# A nanobody against a single domain-containing protein from the obscura group

The surface this nanobody covers consists mostly of strands, bordered by loops and a small stretch of helix, and it mixes hydrophobic, polar and acidic side chains. It belongs to a single domain-containing protein from the obscura group of flies.

Target sequence: MGFTPETEVSLNNYAHTAYPGRCVLDMEPSLVTLELGQGINLPNIPCVVLYCIGDGYGALHKCDHSKPPQSCRYGDFQKLDAAFPDCCQRKIICD

Starting nanobody: QVKLEESGGGLVQAGGSLRLSCAASGRISRVFLMGWFRQTPGKERELVAAIELNDDKTHYADSVKGRFTISRDNAKSTVYLQMNSLKPEDTAVYYCAAVEPYPFKQYWGPGTQVTVSS

The predicted pose of the binder on its target:
């Protein structure tokens, strides 16, 4: 049985002086640059998406996993290959 | 599907104040972020202020913190930028922006000129 948490967005600065106006991510061995309106799934973090909104600022979209149903906890992601926010769906483990 | 119209720009003396308004119309129920960018000749546009419409969390460029305040009306259709203690460096075209998620879309107004004379 799956449960889809709320989503959240935060605005963060991804500016880099070498790439004015772009959002820059350090994804060793190279930098990834995003223009306004471009998005990327973050590597190594399931179901997190960044969209560049200009001037190096990015809207970071995450699943809010802080509020599972009472007396329960979140298990595995159920739709990790789905597009955000559907990938936020989690298994619920209740005692 | 979202239309934005700015108003309130104009000429003002240094140290003065202006209040910009951005009225959003159309299918605005999906907009999660509204804000203001500004652009001067020869430079890229820069973020001035943004407000997250779900919880009213605000964001400001360092250059305007303490002088500018972003706010919105109760219906979430109009966003305001109160600009106090204006400096000649604040002279720019100010653009309102609105952002929808999934799919990502960013809408812009036509811009309003703010000119701060010394």
């Amino acid at each position: 049985m799956g449960f889809t948490p709320e989503t959240e967005v935060s605005l963060n600065n991804y500016a880099h002086t070498a790439y004015p106006g772009r959002c820059v991510l350090d994804m060793e061995p190279s930098l990834v640059t995003l223009e306004l309106g471009q998005g990327i799934n973050l590597p190594n973090i399931p179901c997190v998406v960044l969209y560049c909104i200009g001037d190096g600022y990015g809207a970071l979209h995450k699943c809010d996993h802080s509020k599972p149903p009472q007396s329960c906890r979140y298990g595995d992601f159920q739709k990790l290959d789905a597009a955000f926010p559907d990938c936020c769906q989690r298994k619920i483990i209740c005692d | 599907q979202v239309k934005l119209e700015e108003s309130g720009g104009g000429l003002v003396q240094a140290g003065g104040s202006l209040r910009l308004s951005c009225a959003a119309s159309g299918r605005i129920s999906r907009v999660f972020l509204m804000g203001w960018f500004r652009q001067t000749p020869g430079k890229e546009r820069e973020l001035v202020a943004a407000i997250e419409l779900n919880d009213d969390k605000t964001h400001y460029a360092d250059s305007v913190k303490g002088r500018f305040t972003i706010s919105r009306d109760n219906a979430k259709s109009t966003v305001y930028l109160q600009m106090n203690s204006l400096k000649p460096e604040d002279t720019a075209v100010y653009y309102c922006a609105a952002v929808e998620p999934y799919p990502f879309k960013q809408y812009w107004g036509p811009g309003t000129q703010v000119t701060v004379s010394s």

Residues are numbered sequentially along each chain, with no antibody numbering scheme. All structures and outcomes here are computed predictions of the interface, and none is measured.

At the start, the nanobody touches the target with its framework and all three binding loops, CDR1, CDR2 and CDR3. Each variant makes one substitution in the best design so far and is compared with that design.

## What does Phe32→Arg do in CDR1?

Prediction: The substitution is predicted to strengthen binding. Phe32 lies against the target's Val9, Ala59 and His61. Arginine keeps the Val9 contact and adds a salt bridge to the target's Glu6 and a hydrogen bond to its Thr7 backbone. The binder's Leu33 also gains the target's Val9, and Glu52 engages the target's Ser10 and Leu11 backbone, although Tyr102 lets go of the target's His61.

A long, positive side chain seems to suit this spot, where a hydrophobic patch borders an acidic residue. Arg32 is carried forward.

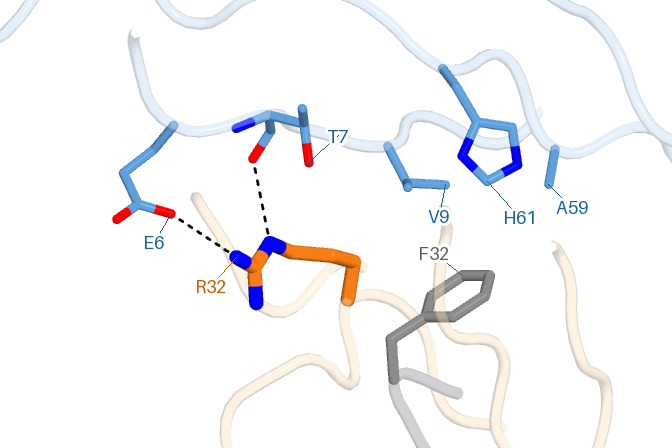
Phe32→Arg near the target's Glu6, Thr7, Val9, Ala59 and His61, with the old side chain in gray, the new one in orange and target residues in blue. The close-ups each come from a single predicted structure, whose polar contacts are dashed; only those that persist from model to model count as bonds in the text.

## How does Glu100→Asp fare in CDR3?

Prediction: This variant ranks better. Glu100 only grazes the target's His61, and the shorter aspartate has no stable contact with the target. Meanwhile, packing on the target's Val9 passes from the binder's Leu33 to its Glu52. These contacts do not explain the gain, which may be indirect. Asp100 joins Arg32 in the best design so far.

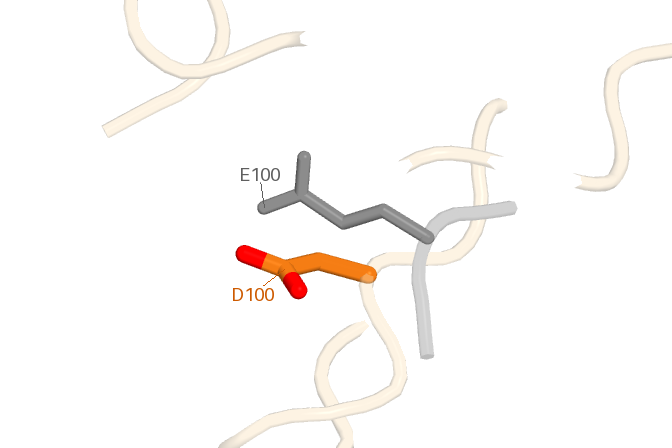
Glu100→Asp, with no target residue near enough to draw.

## What follows from Asn54→Gly in CDR2?

Prediction: The modelled interaction gets weaker. Asn54 rests on the target's Glu8 and hydrogen-bonds to its Val9 backbone, and glycine has no side chain to do either. Arg32 also loses its bond to the target's Thr7 backbone, and Glu52 comes off the target's Val9. The asparagine probably helps secure neighboring contacts along this strand, and it stays.

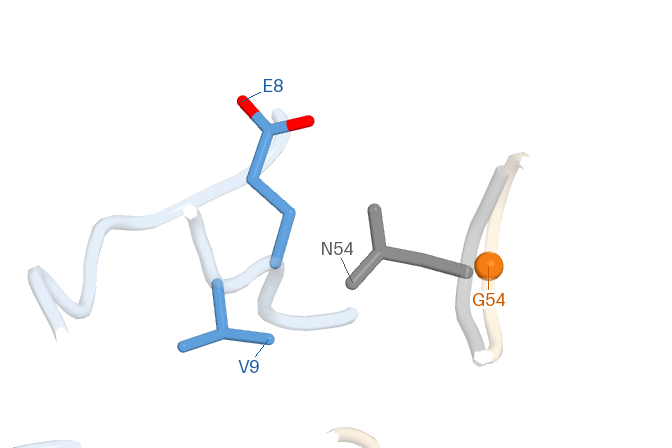
Asn54→Gly beside the target's Glu8 and Val9.

## With Asp100 in place, what does Arg32→Phe do?

Prediction: The reversal brings a large predicted loss. Phenylalanine returns to the target's Val9, Ala59 and His61, giving up the Glu6 salt bridge and the Thr7 backbone bond. New contacts appear elsewhere: the binder's Ala24 and Ile28 meet the target's Phe3, and Ser29 forms a backbone hydrogen bond with the target's Thr4. They do not compensate, which suggests that arginine's polar contacts are worth more than this extra surface. Arg32 is kept.

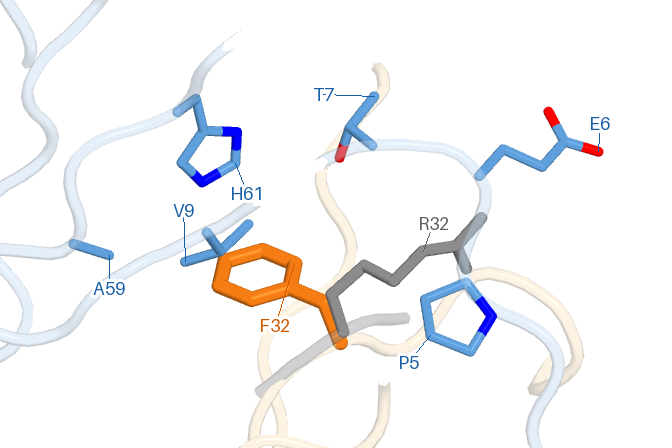
Arg32→Phe with the target's Pro5, Glu6, Thr7, Val9, Ala59 and His61.

## What is the effect of His59→Met in CDR2?

Prediction: The variant ranks far worse. The binder's His59 sits against the target's Leu11, a partner that might seem to suit methionine. Yet the variant has no reliably modelled binding arrangement, so its contacts cannot be read. A flexible chain may be a poor stand-in for histidine's flat, polar ring. His59 remains.

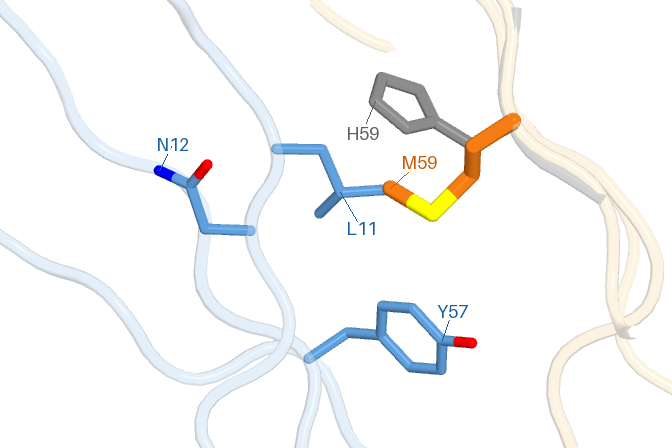
His59→Met, overlaid on the earlier design's pose, near the target's Leu11, Asn12 and Tyr57.

## How does Leu33→Asn play out in CDR1?

Prediction: It is predicted to be strongly deleterious. Leu33 makes a hydrophobic contact with the target's Leu11, and with asparagine there the nanobody can no longer be placed on the target with confidence. The two side chains are similar in size, so the likely problem is a polar amide where a nonpolar surface is needed. The design keeps Leu33.

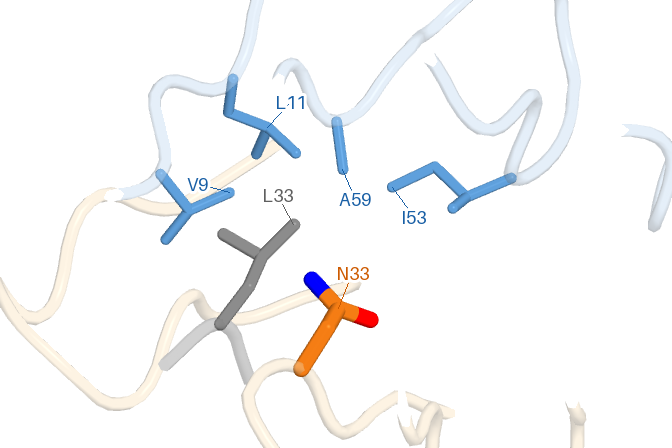
Leu33→Asn among the target's Val9, Leu11, Ile53 and Ala59.

## What happens with Pro101→Tyr in CDR3?

Prediction: The substitution is predicted to be neutral. Pro101 touches the target's His61, whereas the larger tyrosine reaches the target's Thr7, Phe84 and Pro85. Arg32 also picks up a hydrogen bond to the target's Thr7. There appears to be room for an aromatic ring, but the new contacts may only offset the loss of the old one and of proline's rigidity. Pro101 is retained.

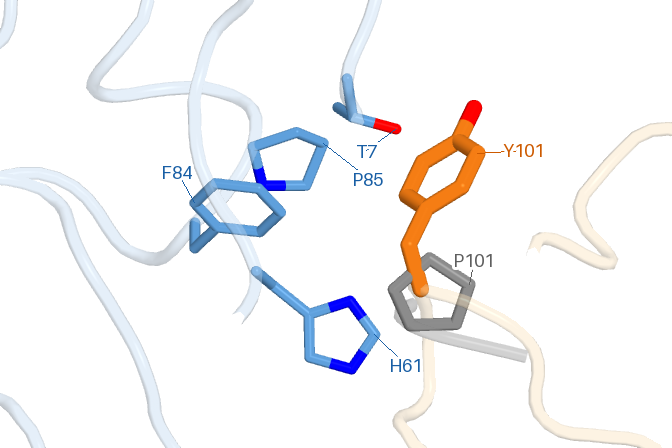
Pro101→Tyr with the target's Thr7, His61, Phe84 and Pro85.

## What does His59→Leu do in CDR2?

Prediction: Binding is predicted to weaken sharply. Leucine could in principle take over histidine's packing on the target's Leu11, but no trustworthy model of the complex emerges. With methionine faring the same way, hydrophobicity alone seems insufficient here. The ring's shape or polarity may matter, though its one observed contact in the model cannot say which. His59 stays.

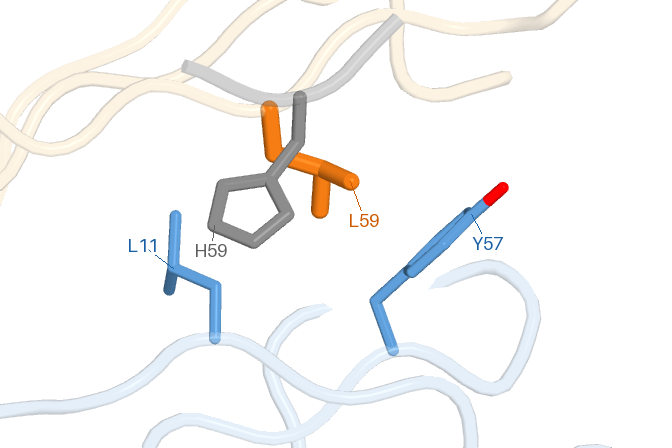
His59→Leu next to the target's Leu11 and Tyr57.

## How does Leu33→Gly compare in CDR1?

Prediction: This variant ranks much worse. Glycine removes the side chain that meets the target's Leu11, and the nanobody's position on the target becomes uncertain. Asparagine changes the polarity and glycine removes the bulk, so together they suggest a need for a nonpolar side chain that fills the space. Leu33 is kept.

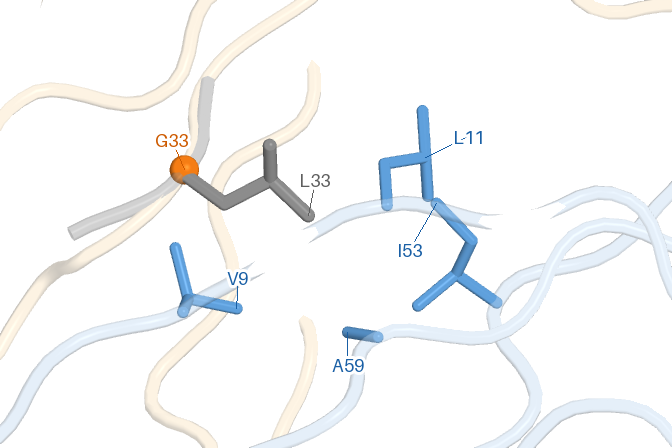
Leu33→Gly, superimposed on the earlier design's pose, with the target's Val9, Leu11, Ile53 and Ala59.

## What comes of Arg32→Ile in CDR1?

Prediction: The result is a large predicted loss. Isoleucine might cover the target's Val9, but it cannot reproduce arginine's salt bridge to the target's Glu6 or its side-chain hydrogen bonding, and no dependable bound arrangement is found. Both hydrophobic alternatives fall well short, pointing to arginine's charge and reach as the useful features. Arg32 remains.

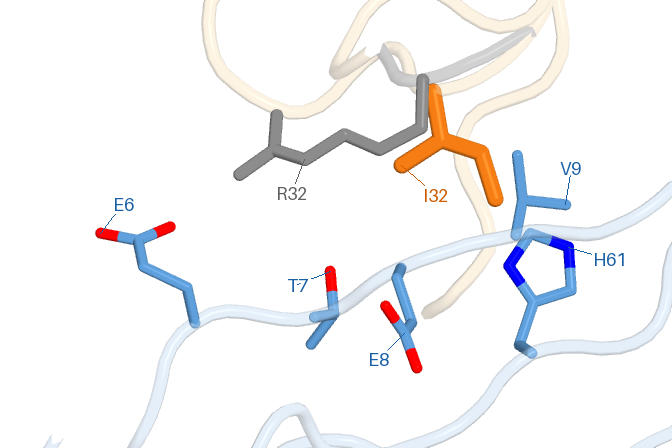
Arg32→Ile, placed on the earlier design's pose, near the target's Glu6, Thr7, Glu8, Val9 and His61.

## What is the effect of Gln106→Phe in CDR3?

Prediction: The modelled interaction gets much weaker. Gln106 both lies against the target's Ile53 and hydrogen-bonds to its backbone. Phenylalanine touches the target's Leu36, Gly37 and Ile53, but loses that bond.

The framework contacts change too. The binder's Phe37 leaves the target's Gly54, and Leu47 loses its backbone bond to the target's Asp55 while gaining contact with the target's Ile53. The ring seems to buy extra packing at the cost of two hydrogen bonds, and Gln106 stays.

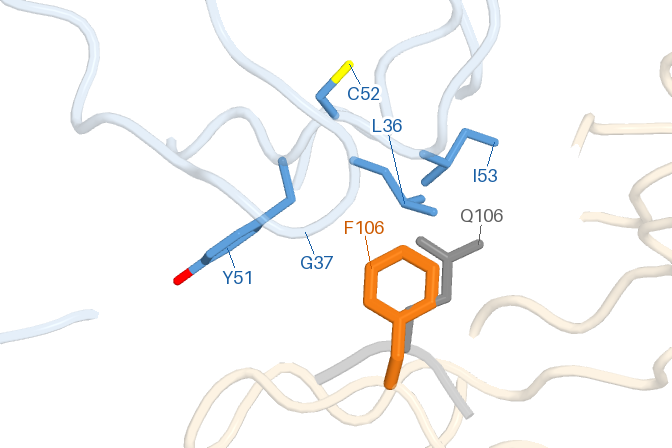
Gln106→Phe with the target's Leu36, Gly37, Tyr51, Cys52 and Ile53.

## How does Tyr102→Ile fare in CDR3?

Prediction: The substitution is predicted to be highly deleterious. Tyr102 rests on the target's Phe84 and Pro85, while the isoleucine variant gives no complex certain enough to interpret. Aromatic rings often stack well on proline, and a shorter, branched side chain probably cannot supply the same reach or flat face. Tyr102 is retained.

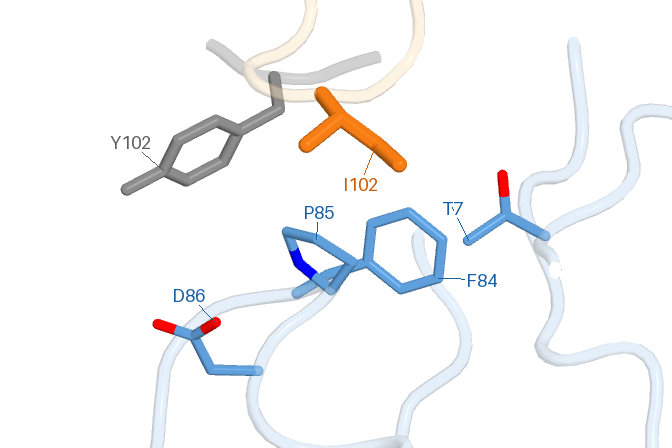
Tyr102→Ile near the target's Thr7, Phe84, Pro85 and Asp86.

## What does Asn54→Asp do in CDR2?

Prediction: It ranks far worse. Aspartate has nearly the shape of asparagine, yet it loses the hydrogen bond to the target's Val9 backbone and only brushes the target's Glu8. Arg32's salt bridge to the target's Glu6 disappears as well. The likely causes are the loss of the amide's hydrogen-bond donor and a new negative charge beside an acidic stretch of the target. Asn54 stays.

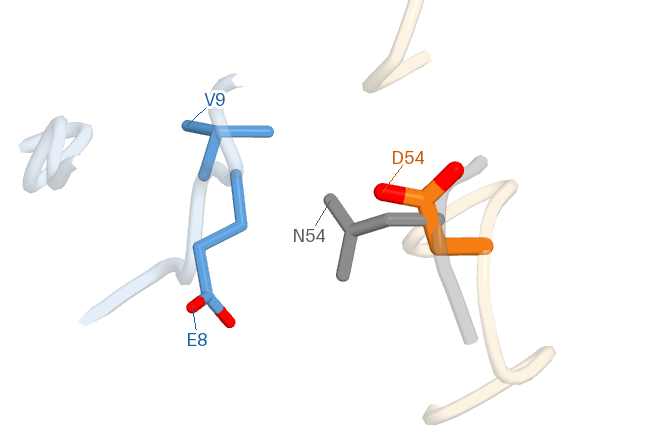
Asn54→Asp alongside the target's Glu8 and Val9.

## What follows from Val31→Leu in CDR1?

Prediction: The modelled interaction gets stronger. Neither valine nor leucine holds a lasting contact with the target, but other contacts shift. The binder's Leu33 regains the target's Val9 as Glu52 leaves it, and Pro101 now packs against the target's Thr7 and Val9.

The larger side chain may act within the nanobody, adjusting how CDR1 and CDR3 sit against the strand. Leu31 is carried forward with Arg32 and Asp100.

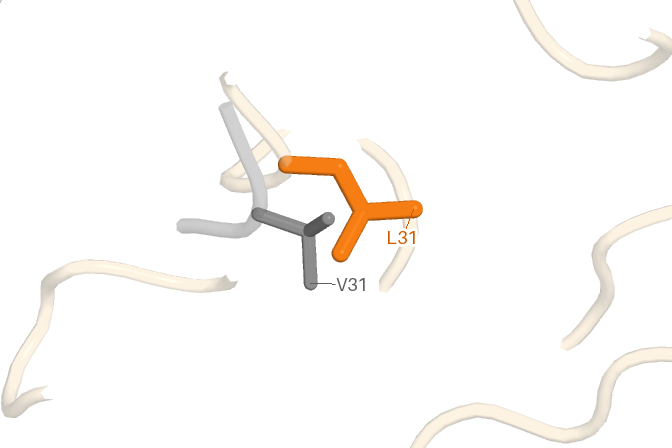
Val31→Leu, with no target residue within drawing distance.

## What happens with Phe104→Trp in CDR3?

Prediction: Binding is predicted to weaken greatly. Phe104 nestles against the target's Gly37, Tyr51, Ile53 and His61. Tryptophan keeps the last three and trades Gly37 for the target's Ala59. The binder's Phe37 gains the target's Ile53, but Pro101 loses the target's Thr7 and Val9, and the binder's Glu46 ends up near the like-charged Asp55 of the target. The larger ring probably forces a less favorable fit, so Phe104 remains.

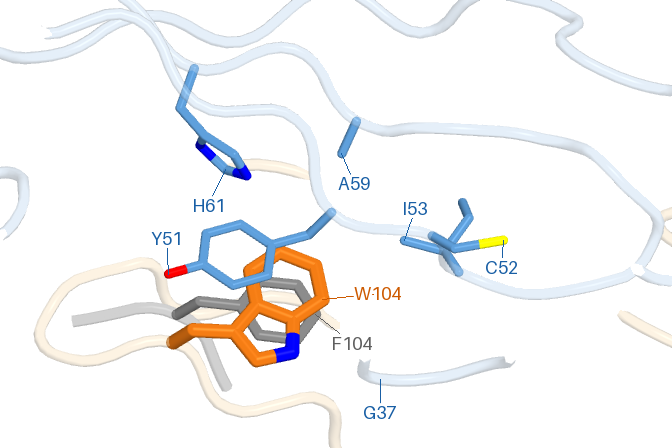
Phe104→Trp among the target's Gly37, Tyr51, Cys52, Ile53, Ala59 and His61.

## How does Tyr102→Phe compare in CDR3?

Prediction: This is a predicted loss. In the best design so far, Tyr102 packs on the target's Thr7 and Pro85 and hydrogen-bonds to both the side chain and backbone of that threonine. Phenylalanine lacks only the hydroxyl, and it keeps the packing while losing both bonds. The loss is milder than with isoleucine, suggesting that the ring and the hydroxyl each contribute. Tyr102 is kept.

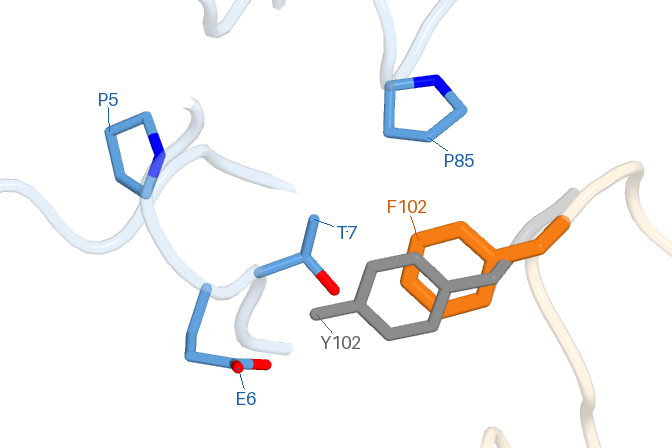
Tyr102→Phe with the target's Pro5, Glu6, Thr7 and Pro85.

## What is the effect of Pro103→Gly in CDR3?

Prediction: The variant ranks much worse. Pro103 makes only glancing contact with the target's Phe84 and Pro85, yet with glycine the binding arrangement cannot be modelled with confidence. Such light contact hardly explains the loss. Proline restricts the backbone where glycine frees it, so it may serve to hold the neighboring Tyr102 and Phe104 in position. Pro103 stays.

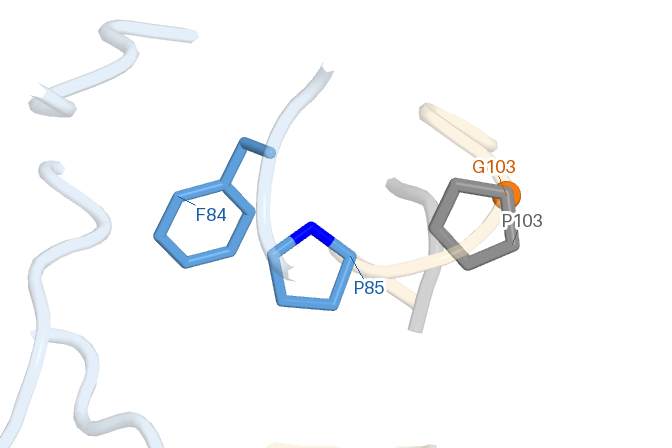
Pro103→Gly near the target's Phe84 and Pro85.

## What comes of Asn54→Met in CDR2?

Prediction: The substitution is predicted to be strongly deleterious. Methionine is longer than asparagine and has no amide to bond with the target's Val9 backbone, and the variant yields no reliable complex. Glycine, aspartate and methionine all fall short, which suggests that this site prefers a compact, uncharged hydrogen-bond donor. The design keeps Asn54.

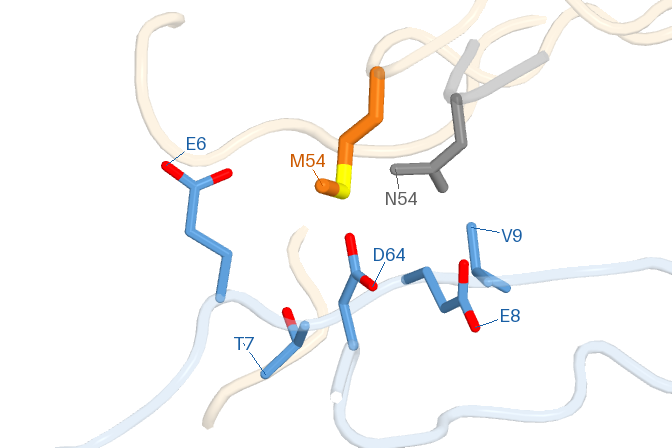
Asn54→Met with the target's Glu6, Thr7, Glu8, Val9 and Asp64.

## What does Glu52→Ile do in CDR2?

Prediction: It brings a large predicted loss. Glu52 lies against the target's Ser10 and hydrogen-bonds to its Leu11 backbone, whereas isoleucine touches only the target's Val9. The binder's Leu33 loses the target's Val9 and Leu11, and Pro101 loses the target's Thr7.

New contacts, from the binder's Phe37 to the target's Ile53 and from His59 to the target's Tyr57, including a hydrogen bond, do not make up the difference. The glutamate probably helps align the nanobody along the strand, and it is retained.

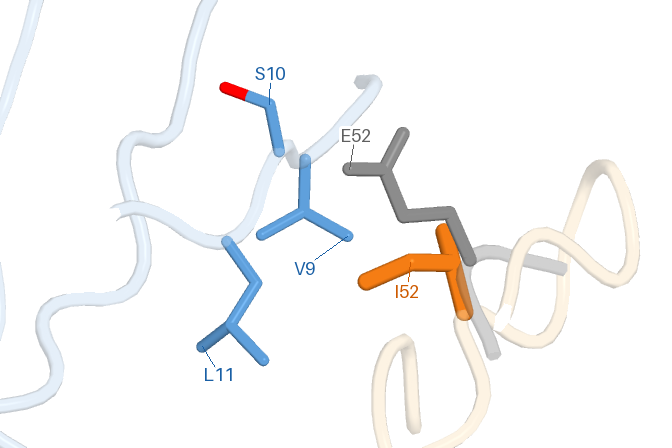
Glu52→Ile beside the target's Val9, Ser10 and Leu11.

## Which design comes out on top?

The best design overall combines Val31→Leu, Phe32→Arg and Glu100→Asp. It ranks far better than the starting nanobody, and its interface is predicted with confidence. Of the three new side chains, only Arg32 steadily touches the target.

Final nanobody: QVKLEESGGGLVQAGGSLRLSCAASGRISRLRLMGWFRQTPGKERELVAAIELNDDKTHYADSVKGRFTISRDNAKSTVYLQMNSLKPEDTAVYYCAAVDPYPFKQYWGPGTQVTVSS

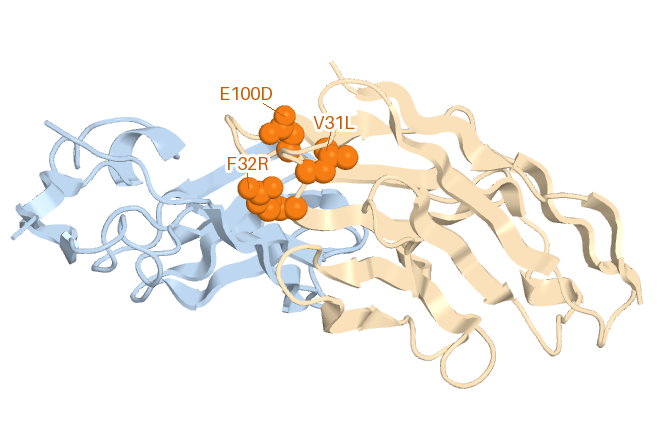
The whole final complex, with the target in pale blue, the nanobody in pale orange and the side chains that differ from the start as orange spheres.

## What does this target want from a binder?

Along the target's stretch from Glu6 to Leu11, the predictions favor polar side chains that meet the backbone, supported by nonpolar packing. On the binder, that means a long, positive Arg32 reaching the target's Glu6 and Thr7, a neutral amide at Asn54, and a hydrogen-bond acceptor at Glu52. Hydrophobic Leu33 covers the target's Val9 and Leu11, and the His59 ring also rests on that leucine.

In CDR3, they favor Tyr102 with both ring and hydroxyl, a rigid Pro103, a phenylalanine-sized ring at 104, and Gln106 bonded to the target's Ile53 backbone. Position 101 accepts proline or tyrosine. The framework's Phe37 and Leu47 complete the modelled interface, though neither is varied. Leu31 and Asp100 are favored without direct contact.

The predictions argue against trading hydrogen-bonding side chains for hydrophobic ones, placing a negative charge at binder position 54, enlarging Phe104, or putting glycine at 33, 54 or 103. Added packing does not appear to pay when it costs the polar contacts along the target's strands.